Side-chain swaps in a nanobody against a DUF4286 protein

A phenylalanine juts from a strand of the DUF4286 domain-containing protein from Bacteroidales, offering a binder an aromatic ring to gather around. Helices with both polar and oily side chains lie alongside it.

Target sequence: MHLINTSFHAAKPIADAIIGDVRTILMPLMTGSSLFTDIVMAEILVEVDPDCKSFTLQGKADDLNKAMEWFQHEGQEFFNGLHRRYGQNVVYFTTPMRII

Starting nanobody: EVQLQASGGGLVQAGGSLRLSCAASGRTDDTFAMAWFRQAPGKEREFVTAISTISGSTSYTDSVKGRFTISRDNAKNTVYLEMNSLKPEDTAVYYCATAPGFGGYSGIPRQQVQYWGQGTQVTVSS

This is the structural model for those sequences.
């Protein structure tokens, strides 16, 4: 069993909009793929940069390769949309982990 | 452990081309991306481009987009960087790297790099 973690770091003025987009667009796409379970989004409480908000989106996946391919294909359209709208004001990184 | 061997650097005139290669050896089962970074004199090492080892999806920093092409030979565990229309600002030591994840247009933060190769010098004269 794997935990697929995507971290987001966004400028504060746009962070709530991005959280809304993740909740209303990306999370339903993950659910509809049937590749992920226990999908959760959480805010990172420790502020490294006072001008940014950091949050994570996690989902459990049995098939690591299919889950990572999903993020790099079907999920890529969502991330392309973030880049078109916000440019460098949002950054993200998807990391697979093994549940131990 | 992964070992990365980079080669192909050199001196070239502005507008010229170079091809860098990086061969990976060792255990690569925890590597999800291979990337090129560069470090110009007096600057921090910066992300240039990456390719996913899963899907082949690529990403590029804006300053090289359209001029540089990353590719991967799965059979040889080797990535290539074809650099065209080179500019003096491309002068740097180029480093091959691996990472445990992928960020698309966000690239790969330096702190996420697992293994660094030896650098290869690229010098572009005006």

Every structure and outcome here came from computation, and none was measured in an experiment. Residues are numbered sequentially along each chain, not by an antibody scheme.

At the start, the binder's CDR3 residues I108, P109 and Q112 surrounded that phenylalanine, target F93, while binder F102, Y105 and S106 hydrogen-bonded to the same strand. In CDR2, S52 and S55 bonded to target Q72, and in CDR1, F32 rested on target P96.

The first design swapped G103N in CDR3, and predicted affinity decreased sharply. The glycine had only grazed target Y92 and F93, and the variant could not be placed reliably. Glycine fits tight spaces and unusual backbone turns, either of which may have mattered here.

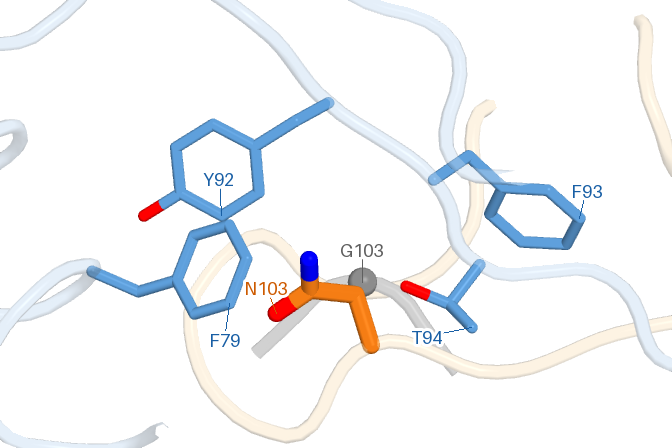
G103N is shown with the old residue in gray, the new side chain in orange, and target F79, Y92, F93 and T94 in blue. Here and below, any dashes link polar atoms that lie close in one sampled model; the text goes by what most predictions agree on, which may be fewer bonds.

S106A, also in CDR3, was expected to hurt. Serine had packed against target V91 and Y92 and hydrogen-bonded to the Y92 backbone. Alanine kept only the V91 contact, suggesting that the hydroxyl helped fasten the loop to the strand.

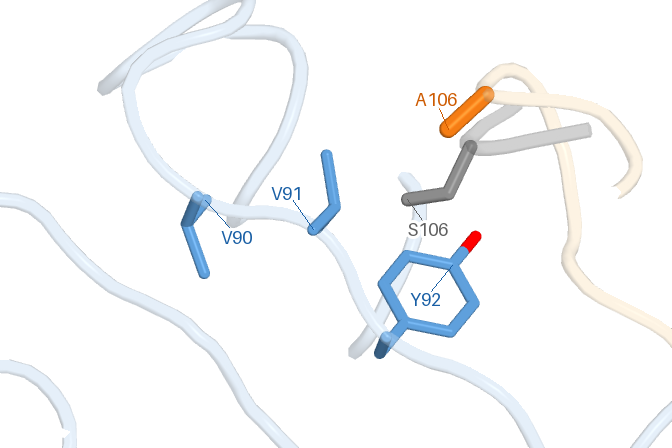
S106A is shown beside target V90, V91 and Y92.

With G104A, the nanobody was predicted to bind far more weakly. This CDR3 glycine had brushed target Q76 and Y92, and adding just a methyl group left the binding geometry uncertain. Space or backbone freedom was probably limiting.

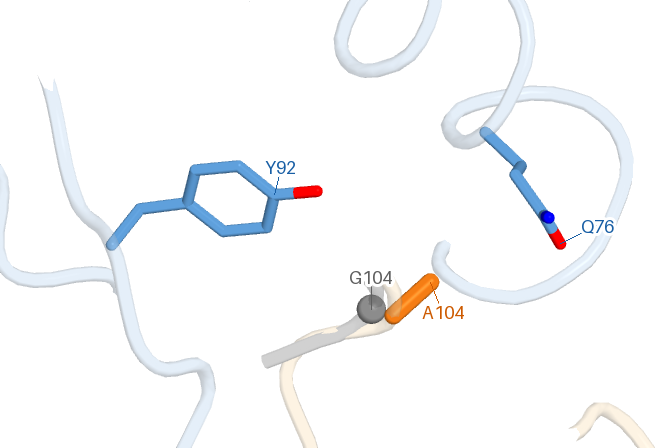
G104A is shown with target Q76 and Y92.

Combining I54F, F102Y and S106G greatly decreased predicted affinity. Binder I54, in CDR2, had touched target N65, while F102 lay against target Q72 and bonded backbone to backbone with target T94. S106G removed the hydroxyl at the strand. No dependable complex emerged, so the loss could not be assigned to one swap.

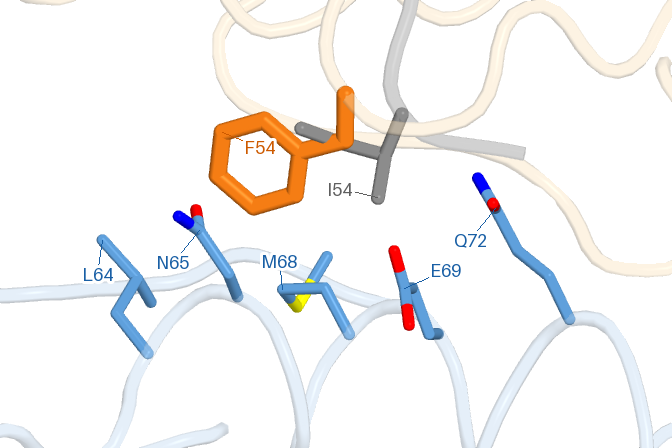
I54F is shown among target L64, N65, M68, E69 and Q72.

G103D was expected to hurt badly. Like asparagine, aspartate replaced a light touch on target Y92 and F93 with an uncertain pose. Since neutral and charged replacements fared alike, losing glycine seemed the likelier cause than charge.

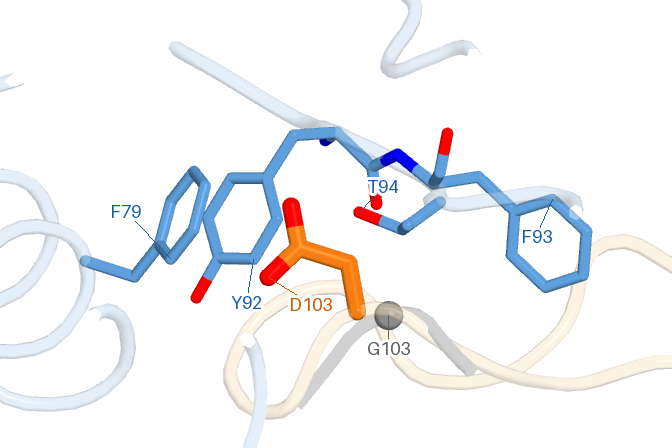
G103D, laid onto the earlier design's pose, is shown with target F79, Y92, F93 and T94.

The I54L design was predicted to bind more weakly. Leucine, which branches farther from the backbone than isoleucine, kept the contact with target N65 and also reached M68. The contacts did not explain the loss.

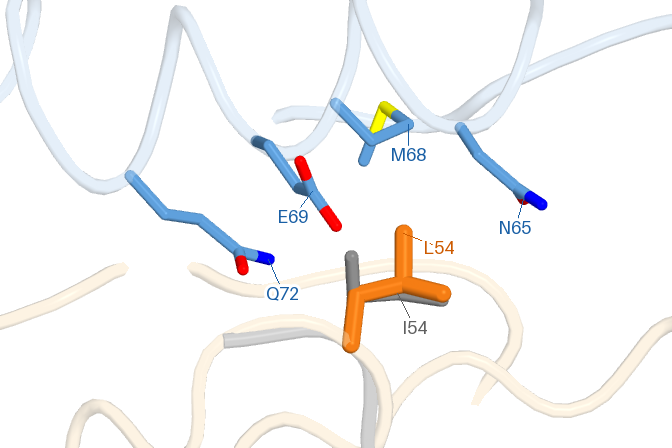
I54L is shown with target N65, M68, E69 and Q72.

Y105P, I108V and Q111A together left predicted affinity about unchanged. Proline, lacking a backbone NH, lost the hydrogen bond to target Y92 but packed against target F79 and Y92 as well as N80 and H83. Valine still met target F93, and binder position 111 had no lasting contact either way. The start remained the best design so far.

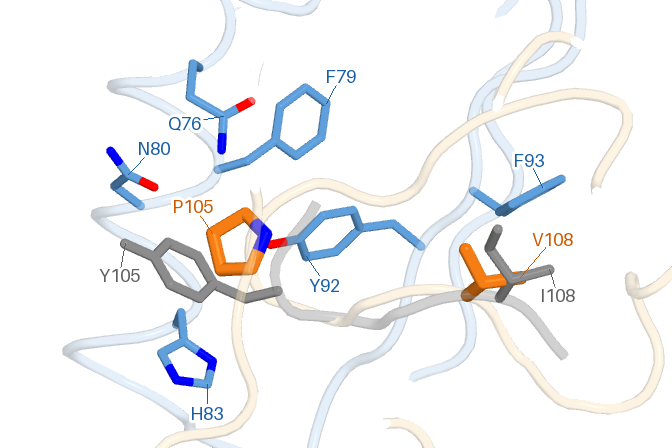
Y105P and I108V are shown with target F79, N80, H83, Y92 and F93.

I108V alone increased predicted affinity and was carried forward. The shorter side chain only skimmed target F93, but the backbone of binder G104 gained a hydrogen bond to target Y92. Trimming a methyl group may have let the loop settle against the strand.

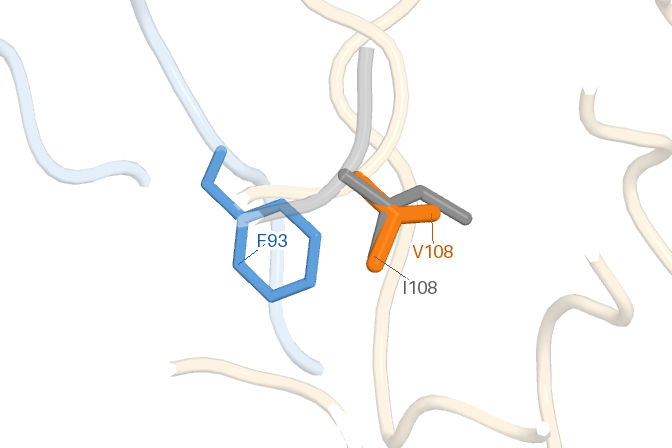
I108V is shown next to target F93.

Adding P100A, G104S and Y105L in CDR3 was expected to hurt severely. In the best design so far, P100 leaned on target F93, G104 bonded to target Y92, and Y105 lay against target F79, H83 and Y92 while bonding to the V90 backbone. The variant had no trustworthy placement. That echoed G104A, though the glycine swap was not isolated here.

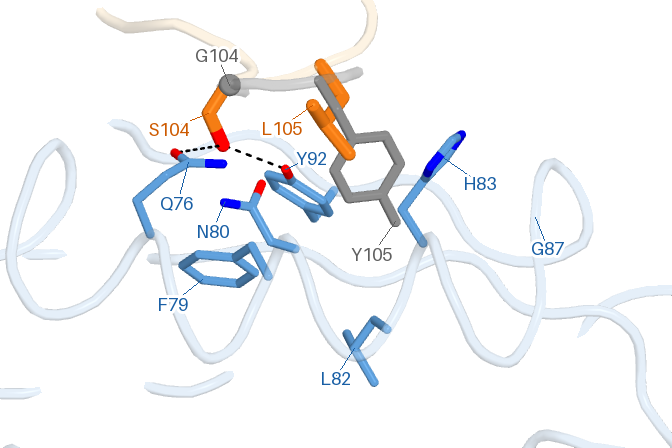
Y105L and G104S are shown with target Q76, F79, N80, H83 and Y92.

With only P100A and Y105L, predicted affinity also decreased steeply. Alanine left target F93 and merely brushed T95 and P96. Leucine packed against target N80 and H83 but lacked tyrosine's bond to V90. Binder G103 and G104 lost their backbone bonds to target Y92, suggesting that the loop had loosened.

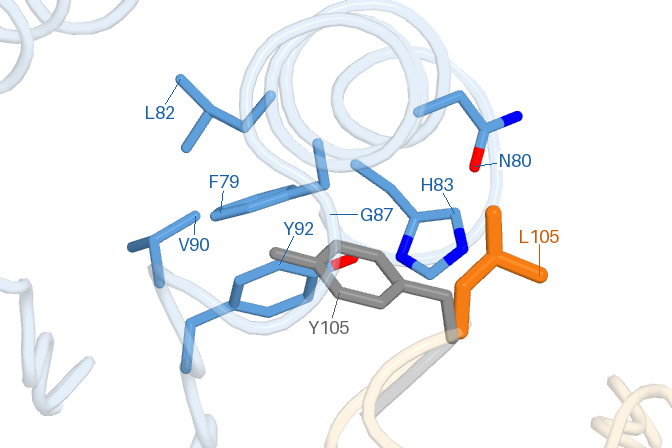
Y105L is shown with target F79, N80, H83, V90 and Y92.

A design pairing S57Q with Y105L was predicted to bind much more weakly. In CDR2, serine had hardly reached target Q72 and H73, whereas glutamine packed against and bonded to target Q76. However, leucine retained only target H83, binder F102 came off target Q72, and binder G104 and S106 lost their bonds to target Y92. These losses apparently outweighed the new contact.

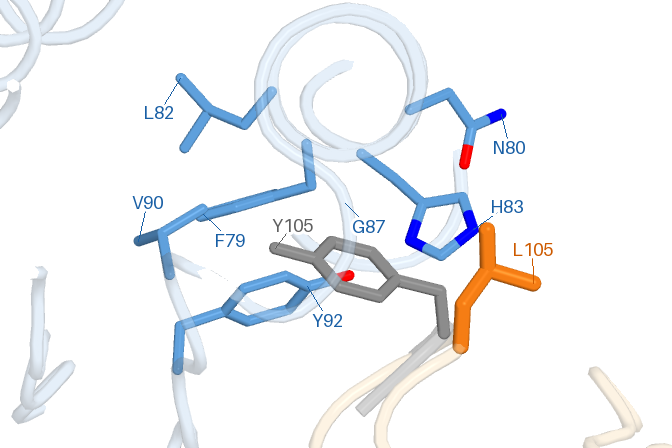
Y105L is shown near target F79, H83, V90 and Y92.

F102I with Y105R was expected to hurt greatly. The swaps removed the aromatic rings that had met target Q72 and target F79, H83 and Y92, respectively. The resulting complex was too uncertain to show which loss mattered more.

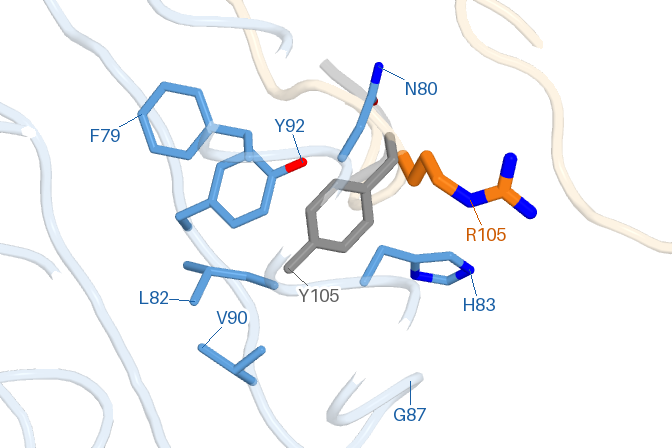
Y105R is shown with target F79, N80, H83 and Y92.

Q111A made no appreciable difference to predicted affinity and was not kept. Neither side chain held a steady contact with the target from this CDR3 position.

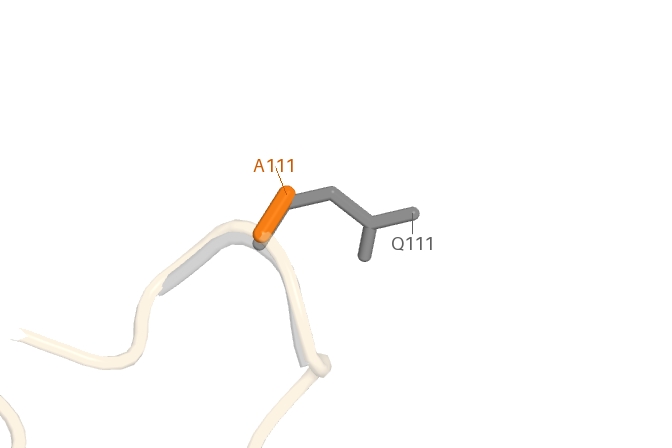
Q111A is shown with no target residue close enough to draw.

Predicted affinity decreased heavily with G104Y, S106G and P109Y. Binder G104 and S106 had bonded to target Y92, and P109 had rested on target F93. No reliable pose remained. The bulky new rings might have crowded the strand, but the serine hydroxyl was gone too.

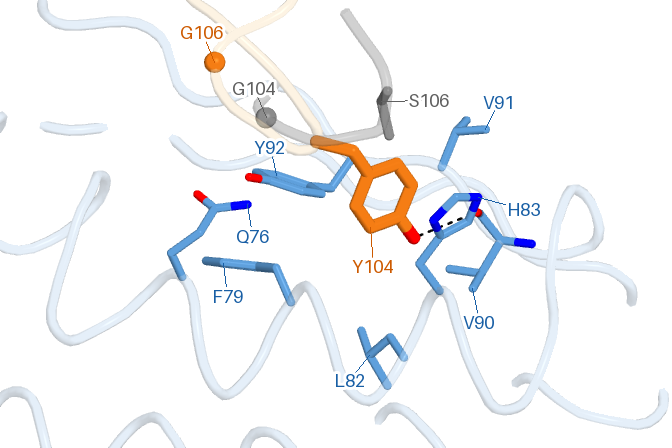
G104Y and S106G are shown with target Q76, F79, V91 and Y92.

The design carrying G101Y and F102L was predicted to bind far more weakly. Binder G101 had run lightly along target F93 to P96, beside the backbone bond from F102 to target T94. A large side chain could have disrupted that close approach, though the paired swaps and a doubtful pose left the cause open.

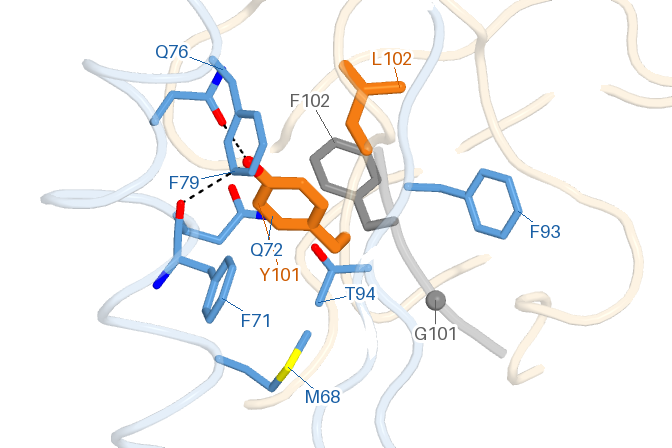
F102L and G101Y are shown with target M68, F71, Q72, F93 and T94.

D30Y, S57Q and P100A together were expected to help, and all were carried forward. In CDR1, tyrosine reached target L64, where aspartate had made no steady contact. The longer glutamine hydrogen-bonded to target Q76 and N80, amide to amide, while alanine gave up target F93. Binder F32 gained target M68, and I54 shifted from target N65 to Q72, although G103 lost its bond to target Y92 and S106 its packing there. A broader hold on the helices plausibly made up for those losses.

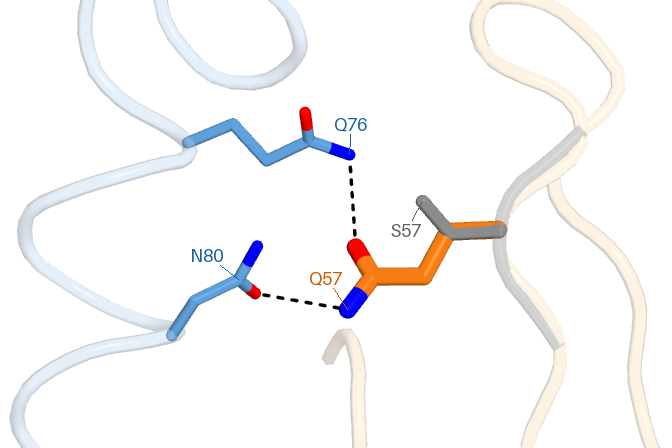
S57Q is shown with target Q76 and N80, with the old binder laid onto the new pose.

Reversing one swap with A100P left predicted affinity much the same, so alanine stayed. Proline lightly touched target F93, and the contacts of binder G103 and S106 with target Y92 returned. Meanwhile, binder Y30, F32 and I54 lost their packing on target L64, M68 and Q72. This even trade suggested that the preceding gain owed more to D30Y, S57Q or both.

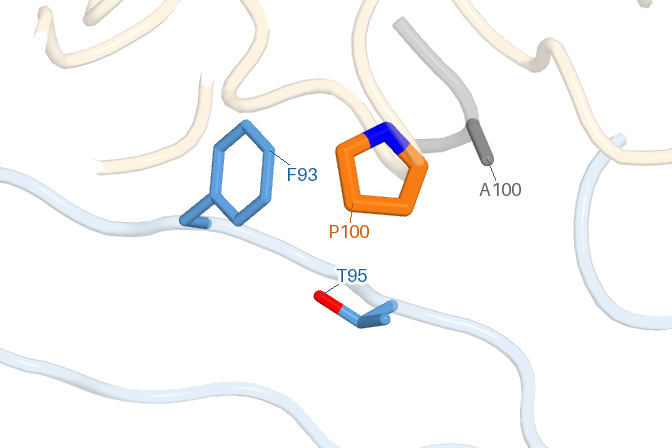
A100P is shown beside target F93 and T95.

With A33S and Y105L, the nanobody was predicted to bind more tightly, and both swaps were kept. Position 33, in CDR1, had no steady target contact before or after, and leucine packed against target N80 and H83 just as tyrosine had. The binder's I54 backbone gained a bond to target Q72 as S52 lost one, and S106 regained its packing on target Y92. Tyrosine had already lost its bond to target V90 in this background, which may have made it cheaper to replace than before. Neither swap could be credited alone.

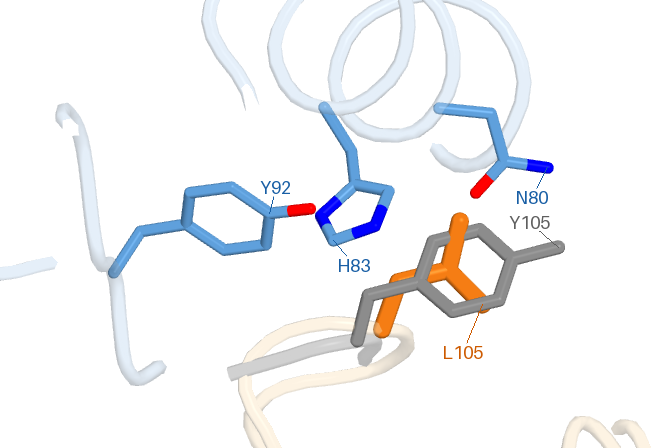
Y105L is shown with target N80, H83 and Y92.

That design was the best overall. It carried D30Y, A33S, S57Q, P100A, Y105L and I108V, and was predicted to bind far more tightly than the start.

Final nanobody: EVQLQASGGGLVQAGGSLRLSCAASGRTDYTFSMAWFRQAPGKEREFVTAISTISGQTSYTDSVKGRFTISRDNAKNTVYLEMNSLKPEDTAVYYCATAAGFGGLSGVPRQQVQYWGQGTQVTVSS

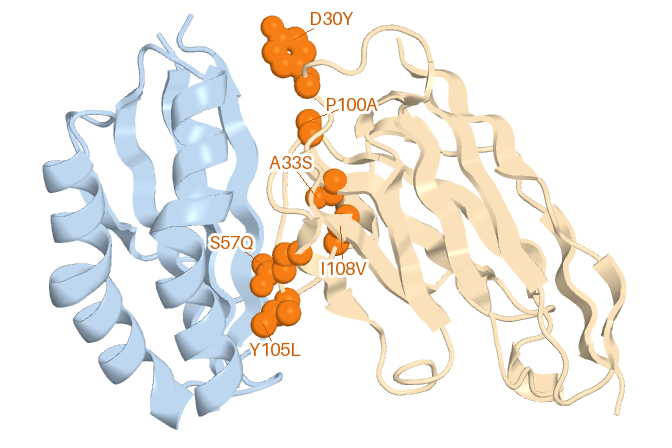
The whole final complex is shown with the target in pale blue, the binder in pale orange, and side chains that differ from the start as orange spheres.

The predictions favored a CDR3 lying close along the target strand from V91 to T94. On the binder, that meant glycines at 103 and 104, a serine at 106 bonding to the target Y92 backbone, and a phenylalanine at 102 pairing its backbone with target T94 while packing against M68, F71 and Q72. Around target F93, they preferred a compact valine at binder position 108, alongside P109 and Q112.

Along the target helices, the favored binder combined aromatic Y30 and F32 against target L64 and M68 with polar partners for the amides: the I54 and S55 backbones for target Q72, and Q57 for target Q76 and N80. Binder Y30 also bonded to target R98, and framework D62 to target Q88. Position 105 supplied packing against target H83, but leucine there was favored only in the company of the other final swaps.

The predictions argued against adding side chains at binder 103 or 104, removing the hydroxyl at 106, or placing leucine at 54. Designs that altered G101, F102 or P109 also fared poorly, although none of those positions was changed on its own.